The target is 3-dehydroquinate dehydratase from Bacteria, and the binder is a nanobody (VHH) of 124 residues. Both are numbered sequentially along the chains shown, so the binder numbers are not a standard antibody scheme.

Target sequence: MTTAPRILVINGPNLNMLGTREPEVYGYDTLDDIETRCRAVTDDAGAVLDWMQSNSEAVILDTIHQAVGNADWIVINAAALTHTSVAVRDALAMFNGGKIEVHLSNTHTREAFRQTSMISPVANGVVMGFGAMSYIMAIRGILEMARETETHG

Starting nanobody: QVQLVESGGGLVQAGGSLRLSCAASGRSFFIFTMGWFRQAPGKEREFVAAINLLEGTTYYADSVKGRFTISRDNAKNTVYLQMNSLKPEDTAVYYCAASSTTTQPEGEFKADYWGQGTQVTVSS

The two are predicted to dock like this:
Amino acid sequence: MTTAPRILVINGPNLNMLGTREPEVYGYDTLDDIETRCRAVTDDAGAVLDWMQSNSEAVILDTIHQAVGNADWIVINAAALTHTSVAVRDALAMFNGGKIEVHLSNTHTREAFRQTSMISPVANGVVMGFGAMSYIMAIRGILEMARETETHG
Amino acid sequence: QVQLVESGGGLVQAGGSLRLSCAASGRSFFIFTMGWFRQAPGKEREFVAAINLLEGTTYYADSVKGRFTISRDNAKNTVYLQMNSLKPEDTAVYYCAASSTTTQPEGEFKADYWGQGTQVTVSS
Repeated sequence: MTTAPRILVINGPNLNMLGTREPEVYGYDTLDDIETRCRAVTDDAGAVLDWMQSNSEAVILDTIHQAVGNADWIVINAAALTHTSVAVRDALAMFNGGKIEVHLSNTHTREAFRQTSMISPVANGVVMGFGAMSYIMAIRGILEMARETETHG
Repeated sequence: QVQLVESGGGLVQAGGSLRLSCAASGRSFFIFTMGWFRQAPGKEREFVAAINLLEGTTYYADSVKGRFTISRDNAKNTVYLQMNSLKPEDTAVYYCAASSTTTQPEGEFKADYWGQGTQVTVSS
């Protein structure tokens, strides 16, 4: 019997302020609005969704360490840490499951310092520029890949 | 599987204090928030307080602000509710709850796991 994937979503610094911060860049959805949409998707598929946000790099690192053996996929919006944190990159490299980097905006349209990602070289893929839908697309992609593996295996 | 065990309930006179405890056990790798709800006879279950276990942020229902304090001891996987200046209106079964999300805006608490409850009775 095949089990649906266990998905951990990690949200980095300042994402707790979504909905009030630069809505012309990030949209009007709060982080709670995005989570609610994601849970509707995982609930319909019978998948497990764990959802965290922290402004602390150390908390994010510890969460990634805990995910080894306990989650199948990490979907991560590391926010500013995306562009700066070798530590987050190295922690993600230790995780043996799948990893998708997501962003609300297309970071290549932004300041030069946002156009480099420490995370993308260790991720399976990147989805950006679709607002809340970036998370939805990542999660639906995970669910579709799991279904295709069952069909072809 | 997560088990939540409440303790510390009982009978107390108005103006008194009680401290509730909730110990979490079992195989839970992602419990990010814990908190308390209560249900008085004939009423709907209502949110009381919650705490983010990662960063320590606390949330309170308006009816208990200034009187109740939620805290945690992560080493013991335990949260506490210190209830001061108790009123007869605080009489209820108090339920511990836990959640796999840190996103708990504006006093909402998305509980995934529930304890069995502990009775608090405040006499006038």

Nothing here was measured in a lab: the structures are computed, and each effect was called from how the prediction model rated the interface.

The first mutant was L54→Y/E55→R/S100→R. In the starting design, L54 in CDR2 sat against the target's M52 and V59, while E55 next to it hydrogen-bonded to S54 and to the backbone of N55. S100 in CDR3 hydrogen-bonded to R39 and paired backbone to backbone with W51. Against the reference, this triple replacement likely loses on binding, and by a wide margin. The model found no placement it trusted, so the new contacts can't be read. One plausible factor is size, since all three new side chains are bulkier, but the three can't be separated here. The starting design stayed the reference.

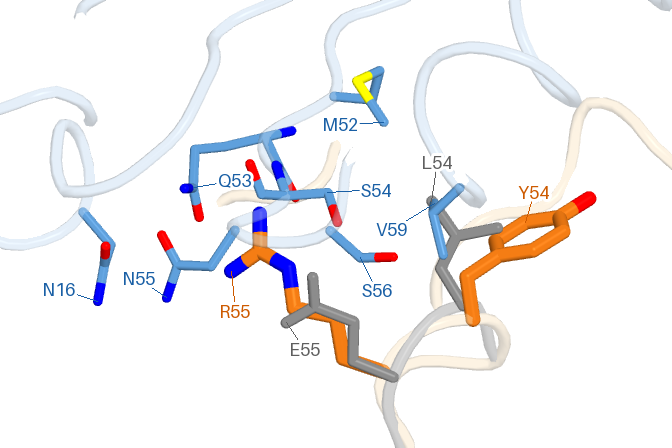
L54→Y and E55→R, new side chains in orange and old ones in gray, laid onto the earlier design's pose near the target's M52, S54, N55 and V59 in blue. Each close-up shows one of several predicted models, with close polar atoms joined by dashes; some don't hold up in repeat predictions, and the text doesn't count them.

Next came F29→A, in CDR1. The phenylalanine ring rested on the target's N70 and made no other contact. It seems that the F29→A mutant binds the target more strongly than the reference, as a prediction. The alanine has no steady contact of its own, but binder residues F32 and S100 now both touch D50. My inference is that a greasy ring against a polar asparagine was earning little, so trimming it cost little. This mutant became the reference.

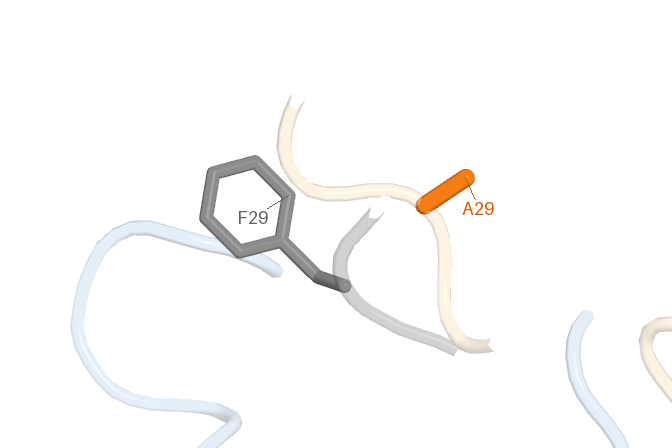
F29→A, with the old binder laid onto the new pose; no target residue is close enough to be drawn.

T103→N was a single replacement in CDR3. T103 lay against the target's D32 and hydrogen-bonded to W51. With T103→N, this binder is predicted to grip the target much worse. No trustworthy pose came out, so there are no new contacts to compare. Asparagine is polar too and not much larger, and the contacts alone don't explain so big a drop. The F29→A design stayed the reference.

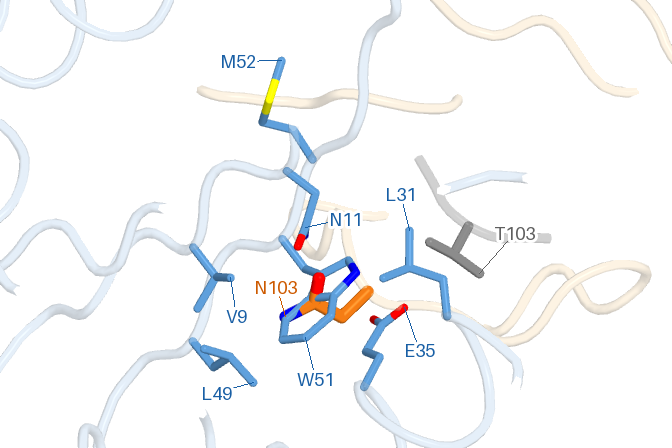
T103→N, laid onto the earlier design's pose, with the target's L31, E35, W51 and M52 among the residues drawn.

P105→G sits two positions further along CDR3. The proline's one contact was with D32 on the target. By the model's reckoning, the P105→G mutant is a far weaker binder than the reference. The glycine touches nothing steadily, and neighbouring T103 lost both its contact with D32 and its hydrogen bond to W51. T101 picked up a hydrogen bond to R39, while binder R27 ended up close to the target's R6, which has the same charge. Glycine is much more flexible than proline, so a loosened loop is a reasonable guess. The reference didn't change.

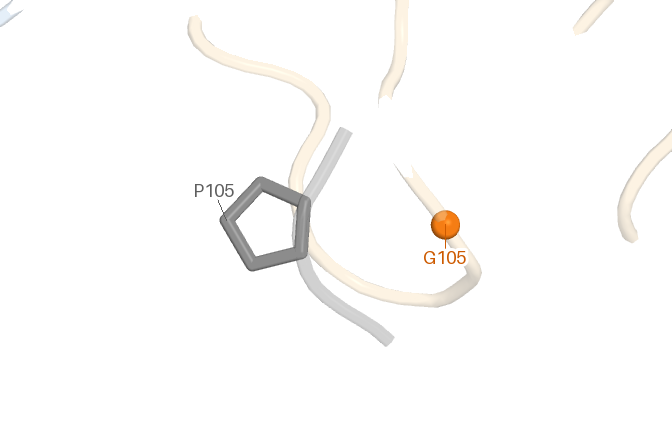
P105→G, with the old binder laid onto the new pose; no target residue is close enough to be drawn.

L54→Y was then made alone. In the reference, as at the start, L54 nestled against M52 and V59, two nonpolar target residues. Against the target, the L54→Y mutant is predicted to perform far worse than the reference. Again the model gave no dependable pose. Tyrosine is larger than leucine and carries a polar hydroxyl, and either could sit badly in that spot. This also shows that tyrosine here is enough for a large predicted loss without the other two replacements of the first mutant. The reference was kept.

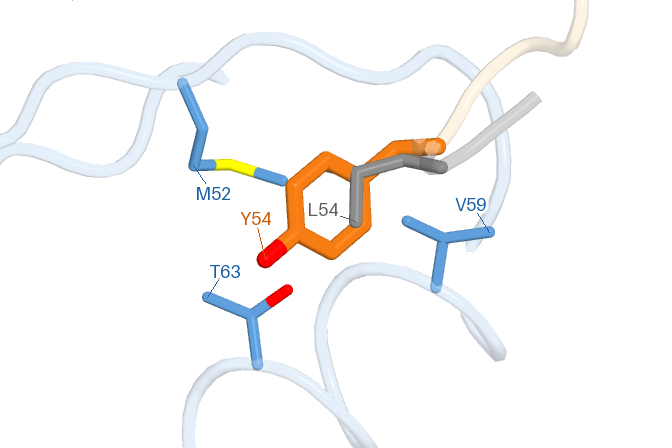
L54→Y, laid onto the earlier design's pose, with the target's M52, V59 and T63.

The next mutant was T101→S/F109→S/K110→R, all in CDR3. T101 hydrogen-bonded to the target's E35 and leaned on it, F109 had no steady contact, and K110 made a salt bridge with D32 and a hydrogen bond to T36. With these three replacements, the binder is expected to bind much more tightly. S101 kept the hydrogen bond to E35. R110 bridged both D32 and E35, hydrogen-bonded to the D32 backbone and kept T36, though it sat near the like-charged R39. T103 gained a hydrogen bond to E35, and Q104 gained one to D32. Arginine can make more hydrogen bonds than lysine, which suits an acidic patch, but the three changes came together and none can claim the gain. This became the new reference.

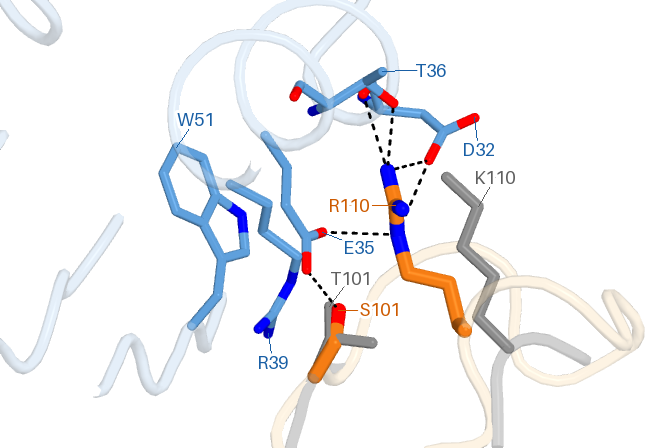
T101→S and K110→R beside the target's D32, E35, T36, R39 and W51.

A29→L/R110→S followed. A29 made only a slight contact with the target's R6, while R110 held the D32, E35 and T36 network just described. Against the reference, A29→L/R110→S likely loses on binding, heavily. Neither new residue has a steady contact, and S100 swapped its hydrogen bond to R39 for one to D50. E55 regained its bond to the N55 backbone, and T103 touched L31. Serine has no charge to offer D32 and E35, a likely part of the loss, though the leucine may share the blame. The reference stood.

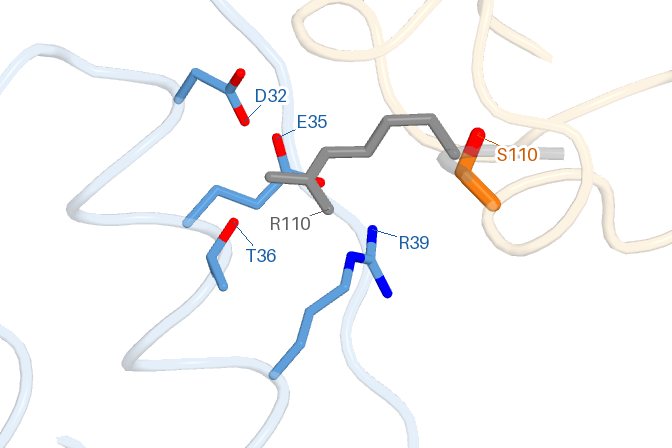
R110→S beside the target's D32, E35, T36 and R39.

T102→N was another single replacement. T102 paired backbone to backbone with W51, rested on M52, and used its side chain to hydrogen-bond to the Q53 backbone. It seems that the T102→N mutant binds the target about as strongly as the reference, again by prediction. Asparagine reproduced all three contacts. Nearby, T103 moved off D32 to touch L31 and W51, and Q104 lost its hydrogen bond to D32. Asparagine is also small and polar, which probably explains the easy exchange. With no gain, it was not carried forward.

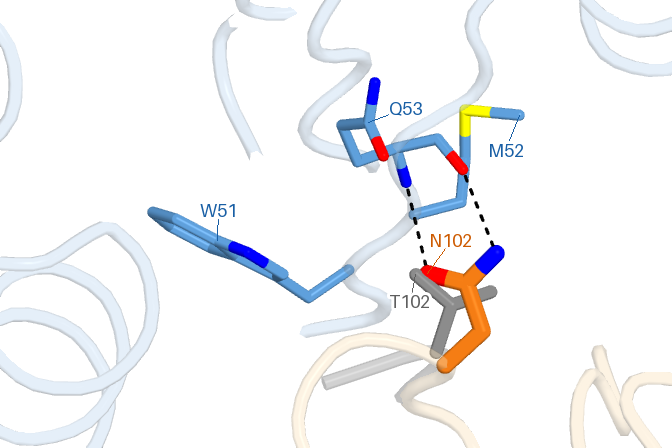
T102→N beside the target's W51, M52 and Q53.

R27→K is in CDR1, at a position where the arginine had no steady contact with the target. With R27→K, this binder is predicted to grip the target about the same. The lysine doesn't touch the target steadily either. The positive charge is kept and no contact is at stake, so a flat result is unsurprising. The reference kept its arginine.

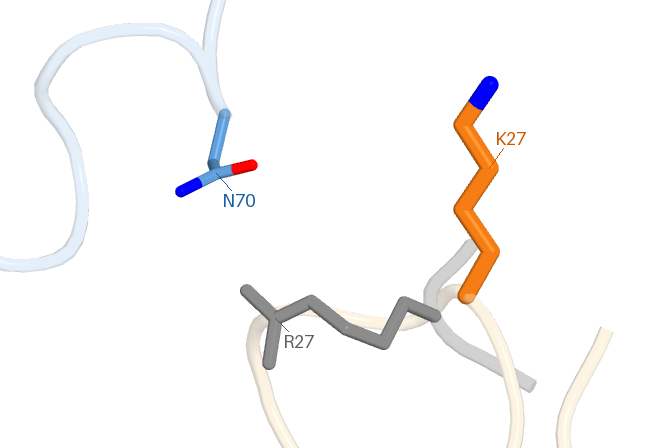
R27→K, with the target's N70 drawn.

A29→W/S100→D/R110→N touched two loops. A29 still brushed R6. S100 hydrogen-bonded to R39 and to the L49 backbone, rested against D50, and paired with the W51 backbone. R110 had its D32, E35 and T36 contacts. By the model's reckoning, the A29→W/S100→D/R110→N mutant is a far weaker binder than the reference. No reliable pose came back. Aspartate would put a negative charge near the target's D50, and that repulsion is one likely problem among three changes that can't be untangled. The reference stayed.

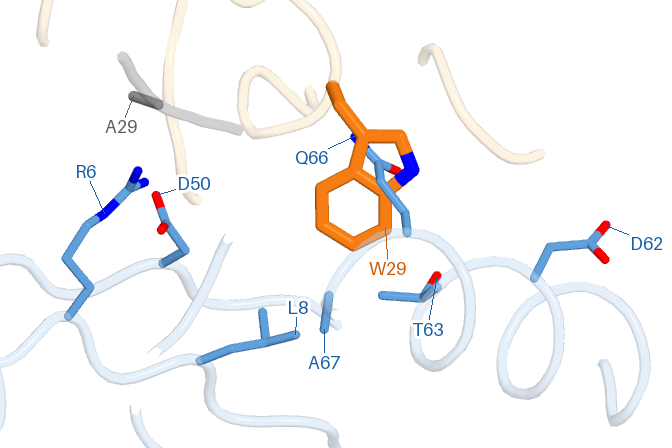
A29→W, laid onto the earlier design's pose, with the target's R6, L8, D50, Q66 and A67 among the residues drawn.

A29→F/S100→R/R110→K hit the same three positions, with the same old contacts: a touch on R6 for A29, the R39, L49, D50 and W51 set for S100, and the acidic patch for R110. Against the target, the A29→F/S100→R/R110→K mutant is predicted to perform far worse than the reference. The pose was too uncertain to read. Lysine keeps the charge at 110 but offers fewer hydrogen bonds than arginine, which may matter. Still, nothing here says which replacement did the damage. No change to the reference.

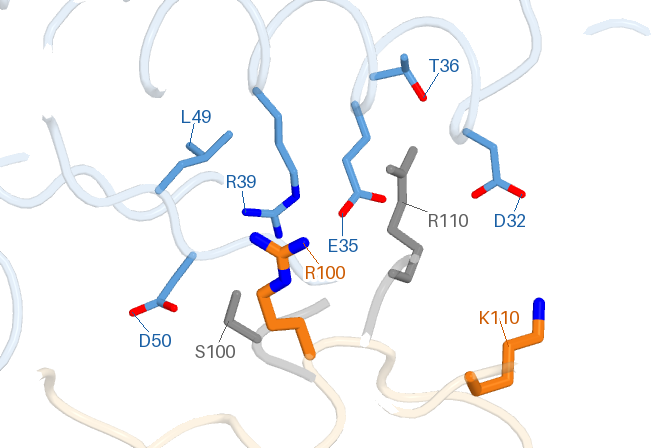
S100→R and R110→K beside the target's D32, E35, T36, R39, L49 and D50.

R27→Q/T102→Y/Q104→F came next. R27 had no steady contact, T102 had its W51, M52 and Q53 contacts, and Q104 hydrogen-bonded to D32 and lay against it. With these replacements, the binder is expected to bind much less tightly. Y102 kept the W51 backbone pairing and spread over L31, W51, M52 and Q53, but lost the hydrogen bond to the Q53 backbone. F104 touched nothing steadily, and T103 lost both D32 and E35. S100 gained a backbone hydrogen bond to R39. A phenylalanine side chain can't hydrogen-bond to D32 as glutamine did, a possible contributor, though the edits weren't separated. The reference held.

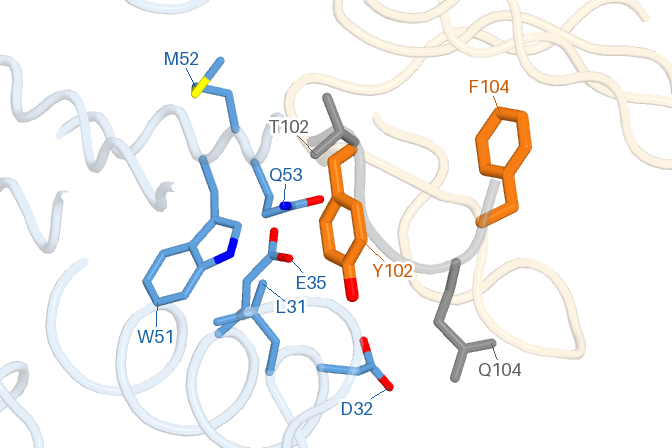
T102→Y and Q104→F beside the target's L31, D32, E35, W51, M52 and Q53.

F30→N/S101→R/R110→P was the following mutant. F30 in CDR1 touched five target residues: L8, D50, Q66, A67 and N70. S101 hydrogen-bonded to E35, and R110 held the acidic patch. Against the reference, F30→N/S101→R/R110→P likely loses on binding by a large margin. The model couldn't settle on a pose. Proline removes the positive charge facing D32 and E35, and asparagine removes a large ring, so there are at least two candidate causes and no way to rank them. The reference remained.

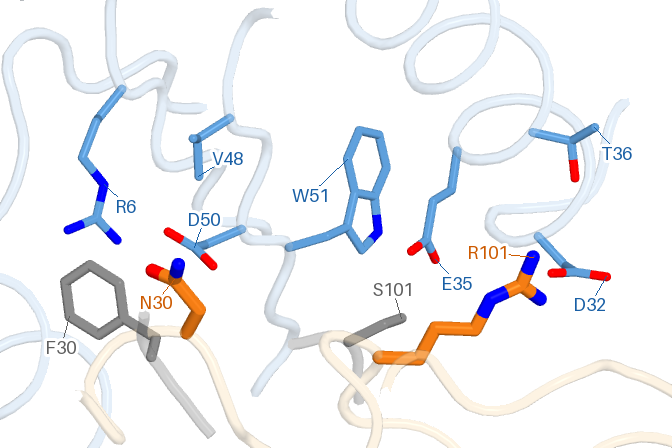
F30→N and S101→R, laid onto the earlier design's pose, with the target's D32, E35, D50 and W51 among the residues drawn.

F30→L/L54→T/S101→L changed all three loops. F30 had the same five neighbours, L54 sat on M52 and V59, and S101 had its hydrogen bond to E35. It seems that the F30→L/L54→T/S101→L mutant binds the target far less strongly than the reference, by prediction. No dependable pose emerged. Leucine at 101 can't replace a side-chain hydrogen bond to E35, which is one likely cost, but the other two may matter as much. The reference went unchanged.

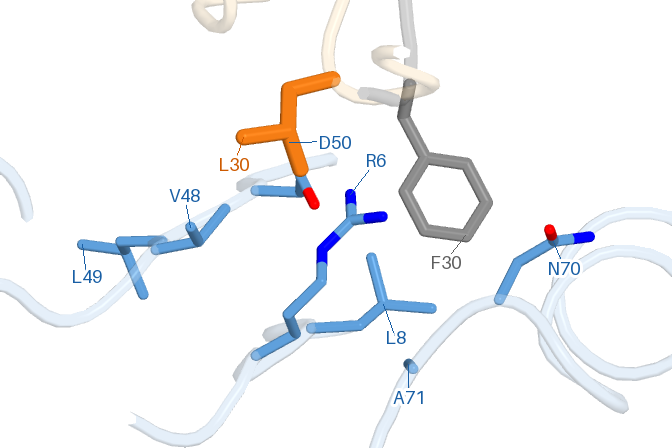
F30→L, laid onto the earlier design's pose, with the target's L8, D50, N70 and A71 among the residues drawn.

F30→Y tested that CDR1 position alone, against the same five contacts. With F30→Y, this binder is predicted to grip the target worse, a plain loss rather than a collapse. The tyrosine kept L8, D50 and N70 but lost Q66 and A67. The ring is still there, so the added hydroxyl probably fits poorly. Phenylalanine stayed in the reference.

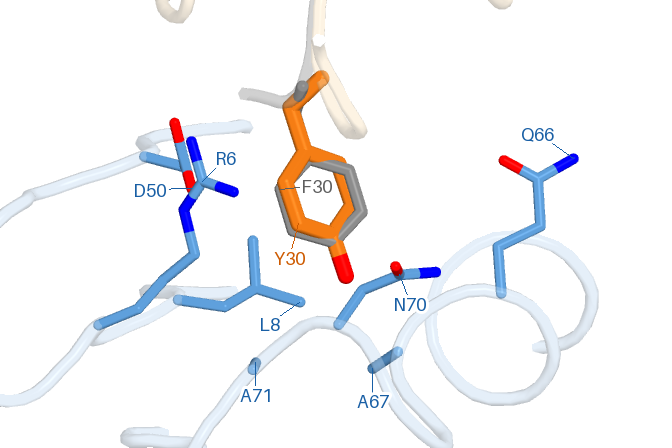
F30→Y beside the target's L8, D50, Q66, A67 and N70.

S100→R/Q104→N paired two CDR3 replacements. S100 had its contacts with R39, D50 and the backbones of L49 and W51, and Q104 had its contact and hydrogen bond with D32. By the model's reckoning, the S100→R/Q104→N mutant is a stronger binder than the reference. R100 gave up the hydrogen bonds to R39 and L49 but formed a salt bridge with D50 and kept the W51 backbone pairing. N104 only grazes D32, and E55 lost its contact with S54. Opposite charges at R100 and D50 are the likely benefit, though the pair was never split. This became the reference.

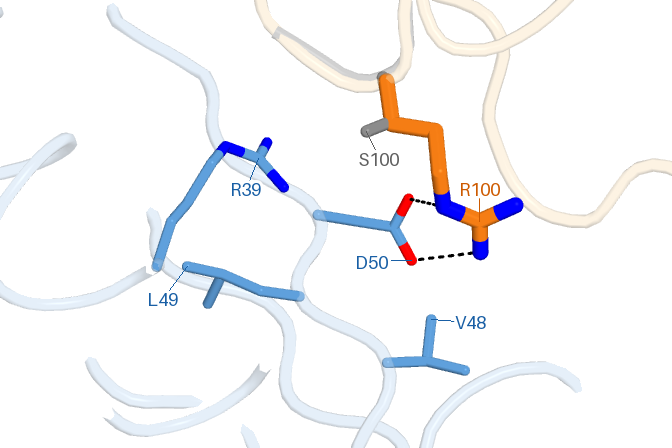
S100→R beside the target's R39, V48, L49 and D50.

A29→Q returned to CDR1, where the alanine now rested on N70. Against the target, the A29→Q mutant is predicted to perform on par with the reference. Glutamine touched N70 as well and nothing more. A polar side chain next to a polar asparagine seems acceptable without adding anything. The alanine stayed.

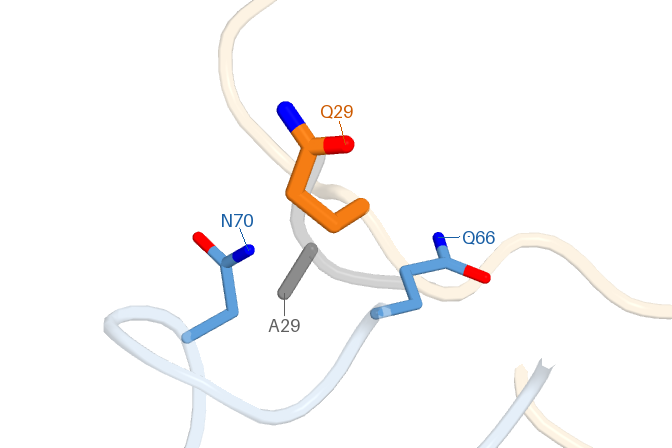
A29→Q beside the target's Q66 and N70.

The overall best is therefore the S100→R/Q104→N mutant, built on F29→A and T101→S/F109→S/K110→R, and predicted to be far better than the start.

Best design: QVQLVESGGGLVQAGGSLRLSCAASGRSAFIFTMGWFRQAPGKEREFVAAINLLEGTTYYADSVKGRFTISRDNAKNTVYLQMNSLKPEDTAVYYCAASRSTTNPEGESRADYWGQGTQVTVSS

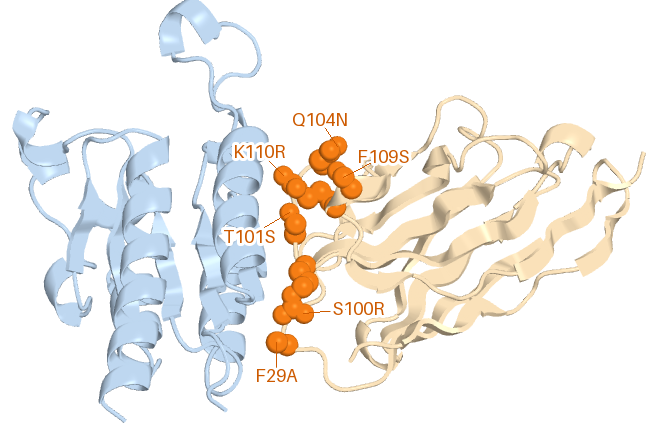
The whole complex, target in pale blue and binder in pale orange, with side chains that differ from the start as orange spheres.

What the predictions favor for this target is a CDR3 that answers its acids. Arginine at 110 faces D32 and E35, and every design that replaced it fell far behind, though always with other edits alongside. Arginine at 100 suits D50 in the best design, but it also appeared in two mutants that failed badly, so it depends on its company. Keep a small hydroxyl residue at 101 to reach E35; arginine and leucine there appeared only in losing combinations. Keep T103 and P105, since single replacements at both were costly. Position 102 takes threonine or asparagine, both of which hold the Q53 backbone.

In CDR1, phenylalanine at 30 is the favored fit, and even tyrosine lost ground. Position 29 does well with alanine or glutamine; large greasy residues there are best avoided, with some doubt because leucine and tryptophan were only tried in combinations. In CDR2, leucine at 54 suits M52 and V59, and tyrosine should be avoided. Position 27 tolerates lysine, so it is a poor place to look for gains.